Designing a small helical binder against a DUF7673 domain

The site on this target, a DUF7673 domain-containing protein from Marinobacterium, mixes arginines and lysines with prolines, isoleucines and an aromatic ring. A binder has to cover the nonpolar patches while accommodating the positive charges between them, and much of that surface lies in loops.

Target: MDPNYSASVKLLLDYALNQSGSGASTAAQVLLSTYNSYNYHVALVDLTLLDEKGYNAALSVIRGRAESRMEPHSVIENGDDLFEKLESRWRHLGTGFRHRDLYIRKPIIQWQCPDCGAITDDYAHGPYPGRIDGRPVCDSWSDAHPEDEYSVMSPLAPK

Starting binder, 63 residues: DNFFVDNAREYLSDAAIVFSEEDLAELESELEDAIEEIENTDDDFEQFETADDFFDIVDEYLR

The two are predicted to dock like this:
């Protein structure tokens, strides 16, 4: 067993339970992924968000979990209670958070060009190129479009 | 702060531009019901399903 496994679990718990920000979030992801890999994953690039002390502790927890095959809550005093608290605080880090774009839906509405009348379906809001103030720009070829100006589309009410 | 609550609020806020005041009031009531259910649920998957059901309700009003 990595001799620093237990101490490193405790250090990451202090980050995840008593601090905020990306370092606390990453510490929680490391602990939860070594605790329950079915529901929690950690992106390795996120380890760069830890300070040097937290980074070394994260590597020790990963190594300790892999080499000893002991779950991190089992190597510390009161681990069951601490990991229940950890999960309660950081539940949103389940697979949905790390891939939240796959779980975030955006409404699609109809837009109409006020100049040429063209109608298109697009997101109600979005940073898509060809938008001005969140509204799509009409890209239809039409003599009705003003010269040297964009035809910014208007939302079309249902029915 | 709950991720699924925030996402549900944003979904309605994004779509609100096309709704009448009457439809928006009905959807805001549905949103409050969804938020209450999410906040009373401990399971992340159930919270996701509740938010997703609310999105389907909003989409029915968009049709």
């Amino acid at each position: 067993m990595d001799p620093n496994y237990s101490a490193s679990v405790k250090l990451l718990l202090d980050y995840a339970l008593n601090q905020s920000g990306s370092g606390a979030s990453t510490a929680a992801q490391v602990l939860l992924s070594t605790y329950n890999s079915y529901n929690y994953h950690v992106a390795l690039v996120d380890l760069t968000l830890l300070d040097e002390k937290g980074y070394n502790a994260a590597l020790s927890v990963i190594r300790g979990r892999a080499e000893s095959r002991m779950e991190p809550h089992s190597v510390i005093e009161n681990g069951d209670d601490l990991f229940e608290k950890l999960e309660s605080r950081w539940r949103h880090l389940g697979t949905g958070f790390r891939h939240r774009d796959l779980y975030i839906r955006k409404p699609i509405i109809q837009w109409q060009c006020p100049d040429c009348g063209a109608i298109t379906d697009d997101y109600a809001h979005g940073p898509y190129p060809g938008r001005i103030d969140g509204r799509p720009v009409c890209d239809s070829w039409s003599d009705a479009h003003p010269e040297d100006e964009y035809s910014v589309m208007s939302p079309l009410a249902p029915k | 702060d709950n991720f699924f609550v925030d996402n549900a609020r944003e979904y309605l806020s994004d779509a609100a531009i096309v709704f009448s005041e009457e439809d928006l009031a009905e959807l805001e009531s549905e949103l409050e019901d969804a938020i209450e259910e999410i906040e009373n649920t401990d399971d992340d998957f159930e919270q996701f399903e509740t938010a997703d059901d609310f999105f389907d309700i909003v989409d029915e009003y968009l049709r």

All structures and verdicts on binding here are computed, and none has been tested by experiment.

In the starting model, binder helix 1 runs from target Arg100 and Ile104 past Pro107 toward Pro155 and Pro158. Helix 3 presents Asp52, Phe55, Asp56 and Asp59 to target Arg105, and Leu62 to target Ile109. Each step makes its swaps on the parent, the best design so far. Swapped residues always belong to the binder.

1. Asn7→Asp + Asp42→Glu lowers predicted affinity sharply. Asn7, in helix 1, lies against target Ile104, while loop residue Asp42 has no consistent partner. The variant cannot be placed reliably on the target. A charge beside isoleucine may be costly, but the pair does not isolate that effect.

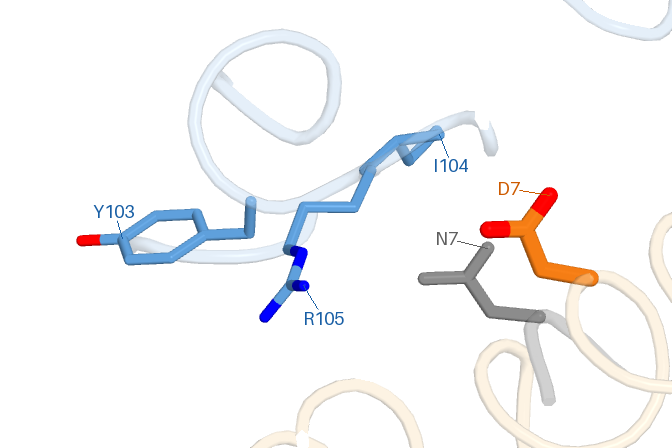
Asn7→Asp overlaid on the parent's pose, with the old side chain gray, the new one orange, and target Tyr103, Ile104 and Arg105 blue. Throughout, dashed lines are the polar contacts of just the one model drawn; the description keeps to bonds found in a majority of the models.

2. Asp43→Glu + Arg63→Phe is computed to be strongly unfavorable. Both are loop positions at the margin, Asp43 grazing target Arg91 and Arg63 grazing target Pro158 and Lys159. Such faint contacts do not explain why the variant has no dependable pose.

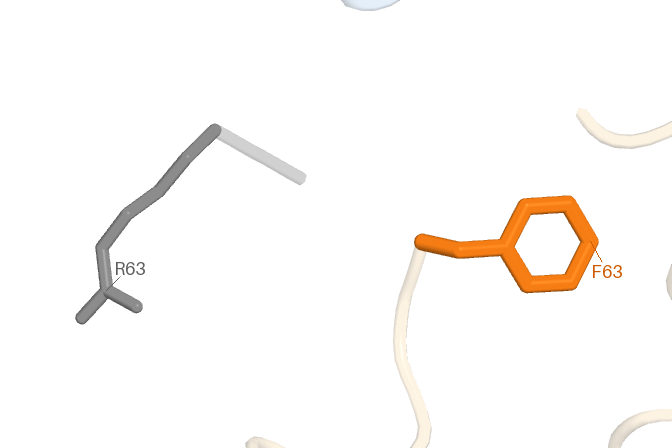
Arg63→Phe overlaid on the parent's pose, with no target residue near enough to draw.

3. With Phe3→Gln + Phe55→Asp, predicted affinity falls steeply. Phe3 of helix 1 rests on target Arg100 and Ile104, and Phe55 of helix 3 on target Arg105. Arginine offers a flat group and an aliphatic stem that suit a ring, so losing both rings plausibly explains the uncertain docking.

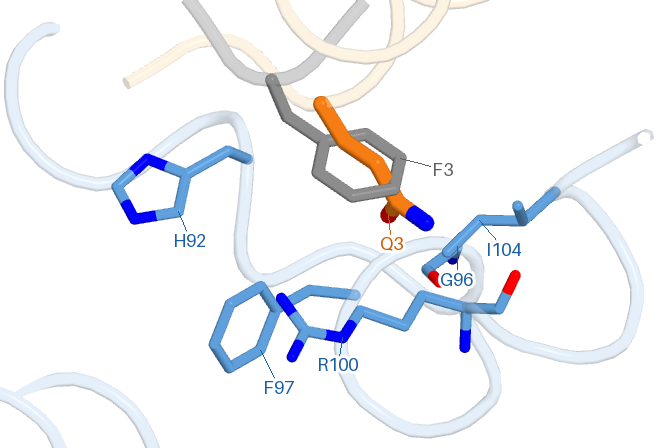
Phe3→Gln overlaid on the parent's pose, near target Phe97, Arg100 and Ile104.

4. Tyr11→Trp + Arg63→Tyr brings a large drop in predicted affinity. Tyr11, in helix 1, lies along the target loop from Arg105 to Pro107, and the variant finds no convincing placement. The indole may fit that loop poorly, although an aromatic at 63 also featured in step 2.

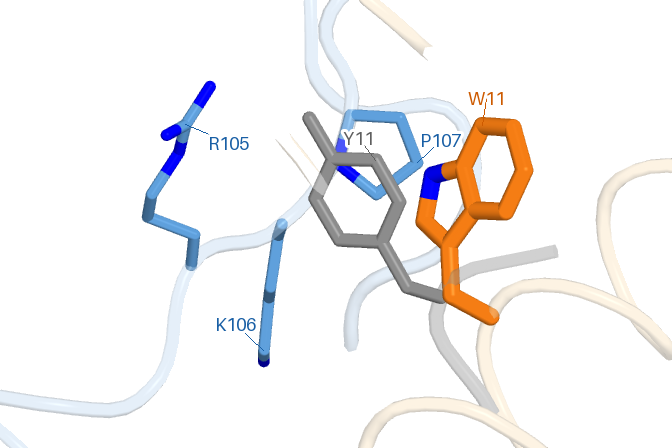
Tyr11→Trp overlaid on the parent's pose, beside target Arg105, Lys106 and Pro107.

5. Ile17→Phe + Asp52→Tyr is highly unfavorable in the calculation. Ile17 of helix 1 touches target Pro155, and Asp52 forms a salt bridge with target Arg105. Tyrosine cannot supply that charge, and phenylalanine changes the shape offered to the proline; either could leave the pose unresolved, as it is here.

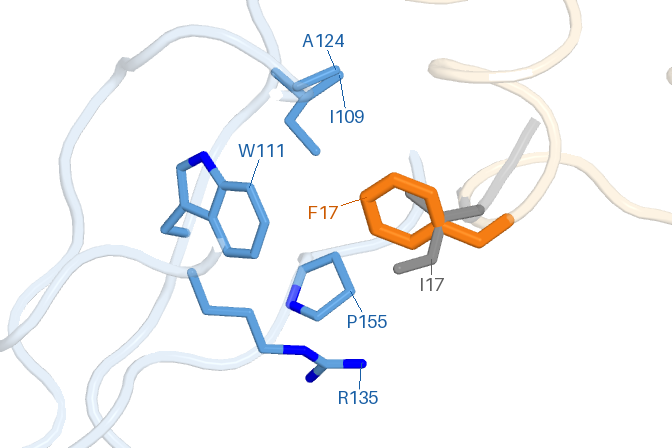
Ile17→Phe overlaid on the parent's pose, near target Ile109, Trp111 and Pro155.

6. For Phe55→Trp + Asp59→Glu, predicted affinity falls. Both parent residues meet target Arg105, one by packing and one by a salt bridge. The swaps preserve ring and charge, yet no trustworthy complex emerges, which suggests that size matters at one or both positions.

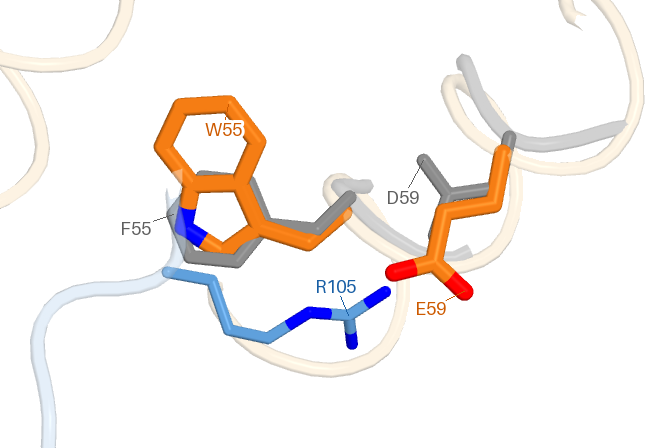
Phe55→Trp + Asp59→Glu overlaid on the parent's pose, around target Arg105.

7. Phe3→Gln + Asp44→Val is computed to be unfavorable. Asp44, in helix 3, has no stable contact in this parent, whereas Phe3 covers target Arg100 and Ile104. The docking is doubtful, as in step 3, so suspicion rests on the missing ring without clearing the valine.

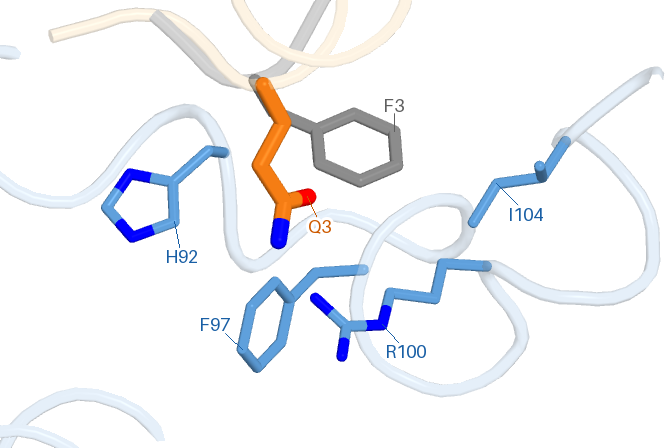
Phe3→Gln overlaid on the parent's pose, facing target His92, Phe97, Arg100 and Ile104.

8. With Phe48→Trp + Asp52→Glu, predicted affinity rises sharply. Phe48 had no lasting partner, but Trp48 reaches from helix 3 to target Gly96, Phe97 and Arg100. Glycine leaves room for a broad ring, and its neighbors offer aromatic and cationic surfaces. Glu52 keeps the salt bridge to target Arg105. Binder Phe45 also gains target His92, while binder Asn7 leaves target Ile104. The indole is the likelier contributor, though it is never tested alone. This variant becomes the parent.

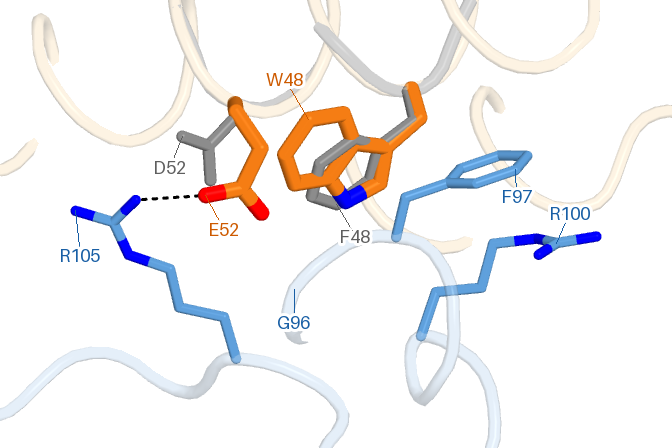
Phe48→Trp + Asp52→Glu, old and new binders superposed, with target Gly96, Phe97, Arg100 and Arg105.

9. Ala15→Leu + Ile17→Leu reduces predicted affinity. In helix 1, Leu15 keeps target Pro107 and adds Ala124, and Leu17 still touches target Pro155. However, binder Phe3 loses target Arg100. Extra bulk may shift the helix, buying a local contact at the expense of a distant one.

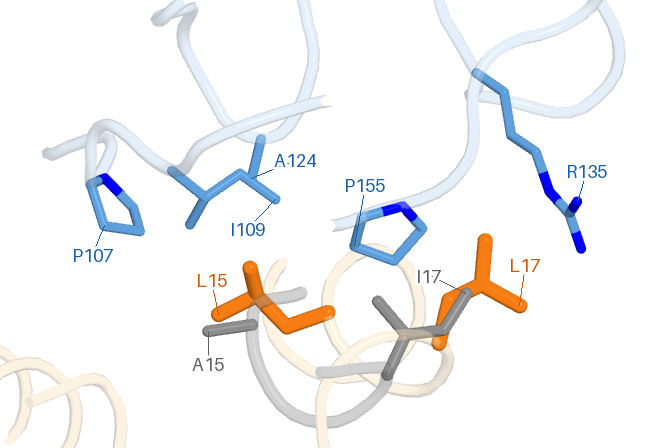
Ala15→Leu + Ile17→Leu, with target Pro107, Ala124 and Pro155.

10. Asp43→Glu + Phe55→Gln is computed to be very unfavorable. Asp43 now has no steady partner, so the evident cost is the ring on target Arg105. No reliable pose results. That fits the earlier swaps at 55, although Glu43 also accompanied the loss in step 2.

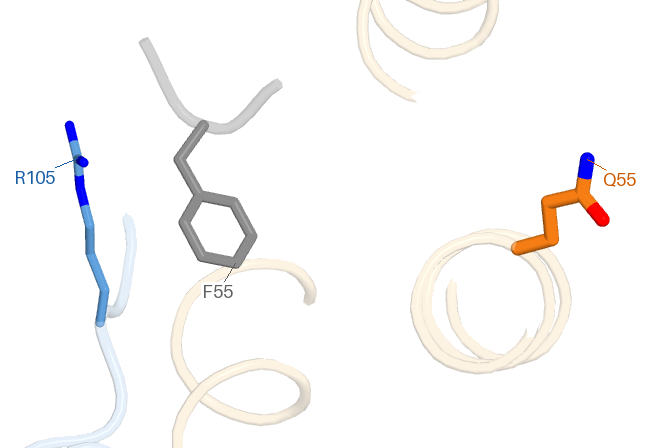
Phe55→Gln overlaid on the parent's pose, next to target Arg105.

11. Val18→Ala + Asp44→Glu raises predicted affinity. In helix 1, Ala18 retains target Ile109 but gives up Pro158. Glu44 packs against target Phe97, as Asp44 does in this parent, and adds a salt bridge to target Arg100, presumably through its longer reach. Binder Glu10 also pairs with target Lys106. The smaller alanine may let its helix settle, but the credit cannot be divided. Both swaps carry forward into the new parent.

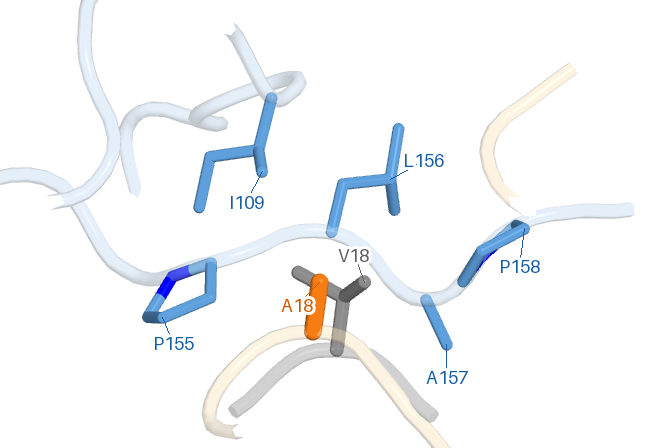
Val18→Ala, with target Ile109, Pro155 and Pro158.

12. After Ala18→Lys + Glu49→Tyr, predicted affinity plunges. Lysine puts a long, charged chain where alanine met target Ile109, and tyrosine removes the acid in helix 3 that paired with target Arg91. Both make the binder less negative against a basic site, which may be why its placement becomes uncertain.

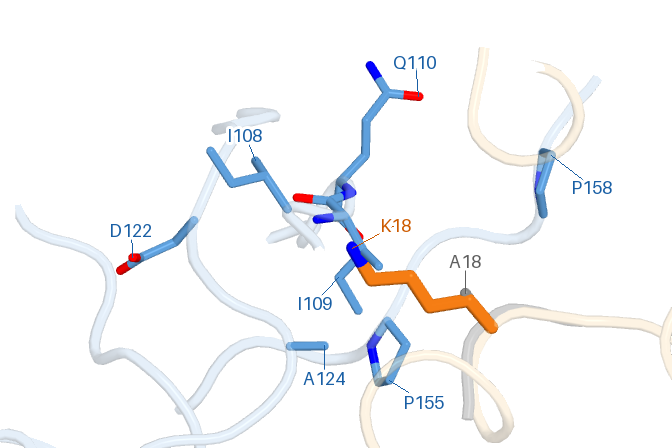
Ala18→Lys overlaid on the parent's pose, near target Ile109, Asp122 and Pro158.

13. Glu44→Val + Phe45→Met is computed to be severely unfavorable. Glu44 engages target Phe97 and Arg100, and Phe45 lies against target Arg91, His92 and Phe97. The variant has no credible pose, plausibly because valine cannot pair with arginine and methionine lacks a flat face for these rings.

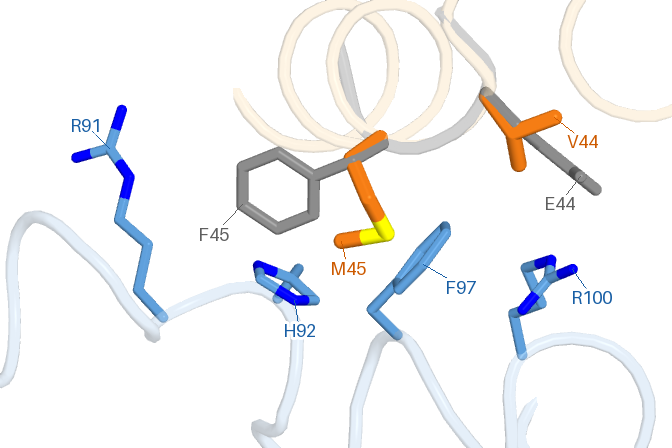
Glu44→Val + Phe45→Met overlaid on the parent's pose, with target Arg91, His92, Phe97 and Arg100.

14. Predicted affinity falls far with Glu10→Pro + Glu52→Leu. The swaps remove the acids paired with target Lys106 and Arg105, respectively, and the complex is no longer well defined. Proline, lacking a backbone NH, could also distort helix 1.

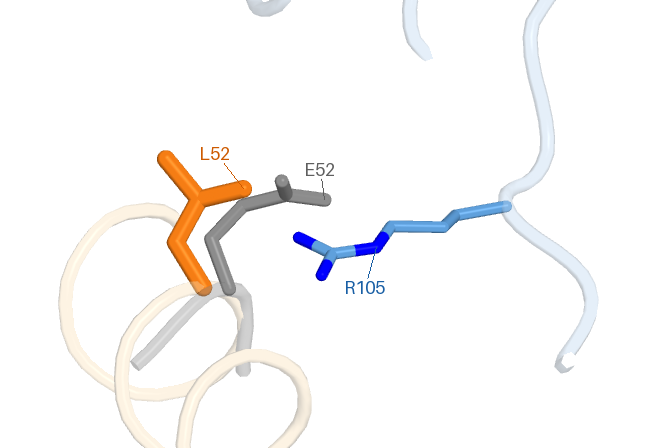
Glu52→Leu overlaid on the parent's pose, beside target Arg105.

15. Asp14→Gly + Ile17→Tyr carries a heavy penalty in predicted affinity. Asp14 packs against target Pro107 and His125, and Ile17 against target Pro155; the variant's position is unresolved. Glycine removes a side chain and tends to loosen helices, while tyrosine may suit position 17 as poorly as phenylalanine seemed to.

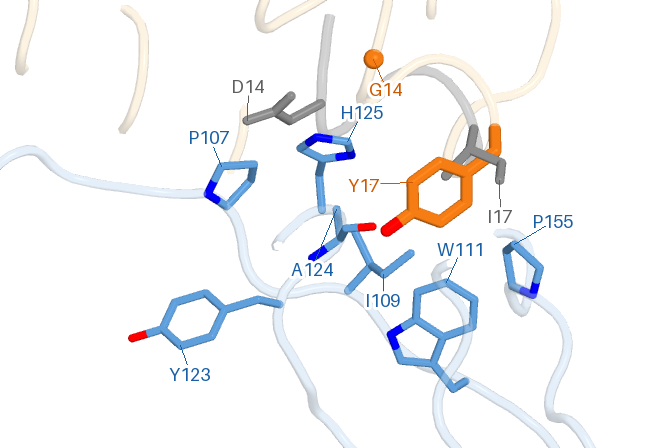
Asp14→Gly + Ile17→Tyr overlaid on the parent's pose, with target Pro107, His125 and Pro155.

16. Tyr11→Gln + Glu44→Asp is computed to be markedly unfavorable. It removes the ring lying along target Arg105, Lys106 and Pro107 and shortens the acid reaching target Arg100. No secure pose remains. Earlier parents docked with Asp44, so the glutamine is the stronger suspect.

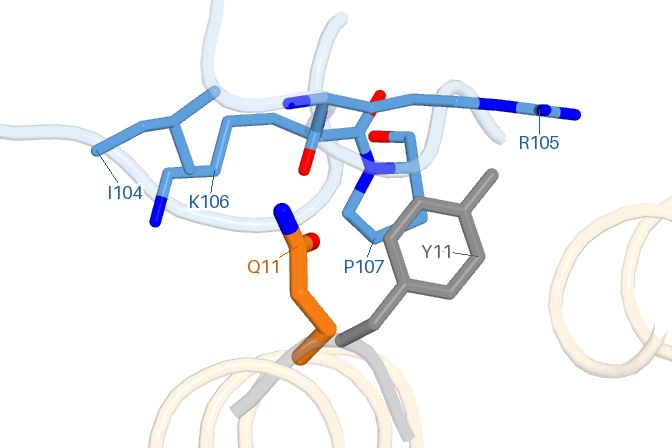
Tyr11→Gln overlaid on the parent's pose, along target Ile104 to Pro107.

17. With Tyr11→His + Asp56→Glu, predicted affinity falls. His11 keeps the tyrosine's packing partners and adds a hydrogen bond to the backbone of target Arg105, with which Glu56 still forms a salt bridge. Binder Arg63, however, now sits close to that arginine. Repulsion between them, or the smaller ring, may outweigh the new bond.

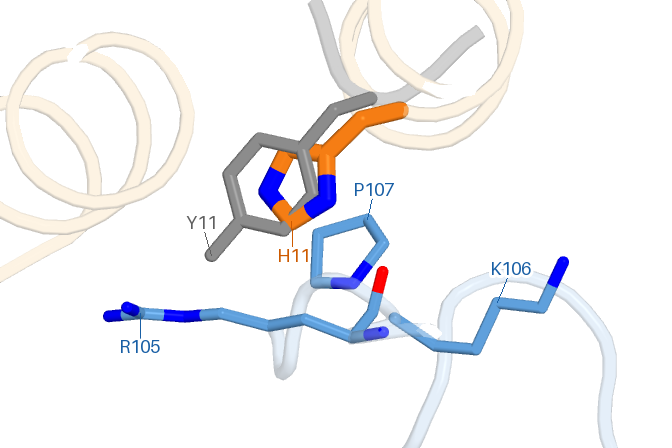
Tyr11→His, with target Arg105, Lys106 and Pro107.

The best design overall comes from step 11 and carries Val18→Ala + Asp44→Glu + Phe48→Trp + Asp52→Glu. Its predicted affinity is far above that of the starting binder, and its interface is modelled with confidence.

Final binder: DNFFVDNAREYLSDAAIAFSEEDLAELESELEDAIEEIENTDDEFEQWETAEDFFDIVDEYLR

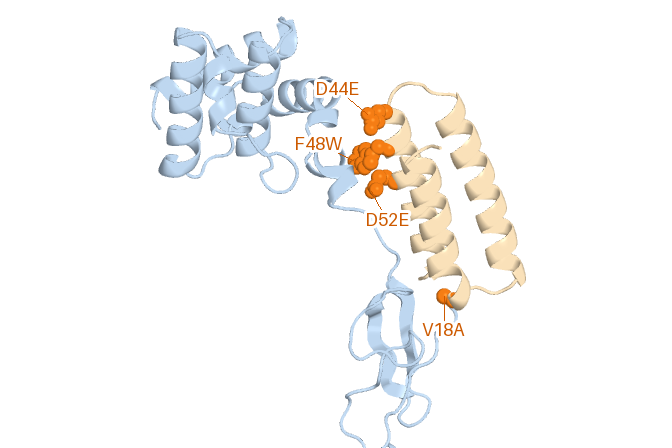
The final complex, with the target pale blue, the binder pale orange and the side chains that differ from the start as orange spheres.

Because every swap came paired, the preferences at individual positions are inferences. The predictions favor aromatic packing flanked by acids. In binder helix 3, Phe45 and Trp48 cover the target patch from Arg91 to Arg100, with Glu49 and Glu44 pairing with those arginines, respectively. Target Arg105 takes the ring of Phe55 and acids at binder positions 52, 56 and 59, and binder Leu62 covers target Ile109.

In helix 1, the models favor Phe3 against target Arg100 and Ile104, Glu10 opposite Lys106, Tyr11 along the Arg105 loop and Asp14 against Pro107 and His125. Compact nonpolar side chains suit the far end: binder Ala15, Ile17 and Ala18 on target Pro107, Pro155 and Ile109. The predictions argue against replacing the interface rings with polar side chains, neutralizing the paired acids, adding bulk at 15, 17 or 18, putting proline or glycine in helix 1, and bringing positive charge near target Arg105.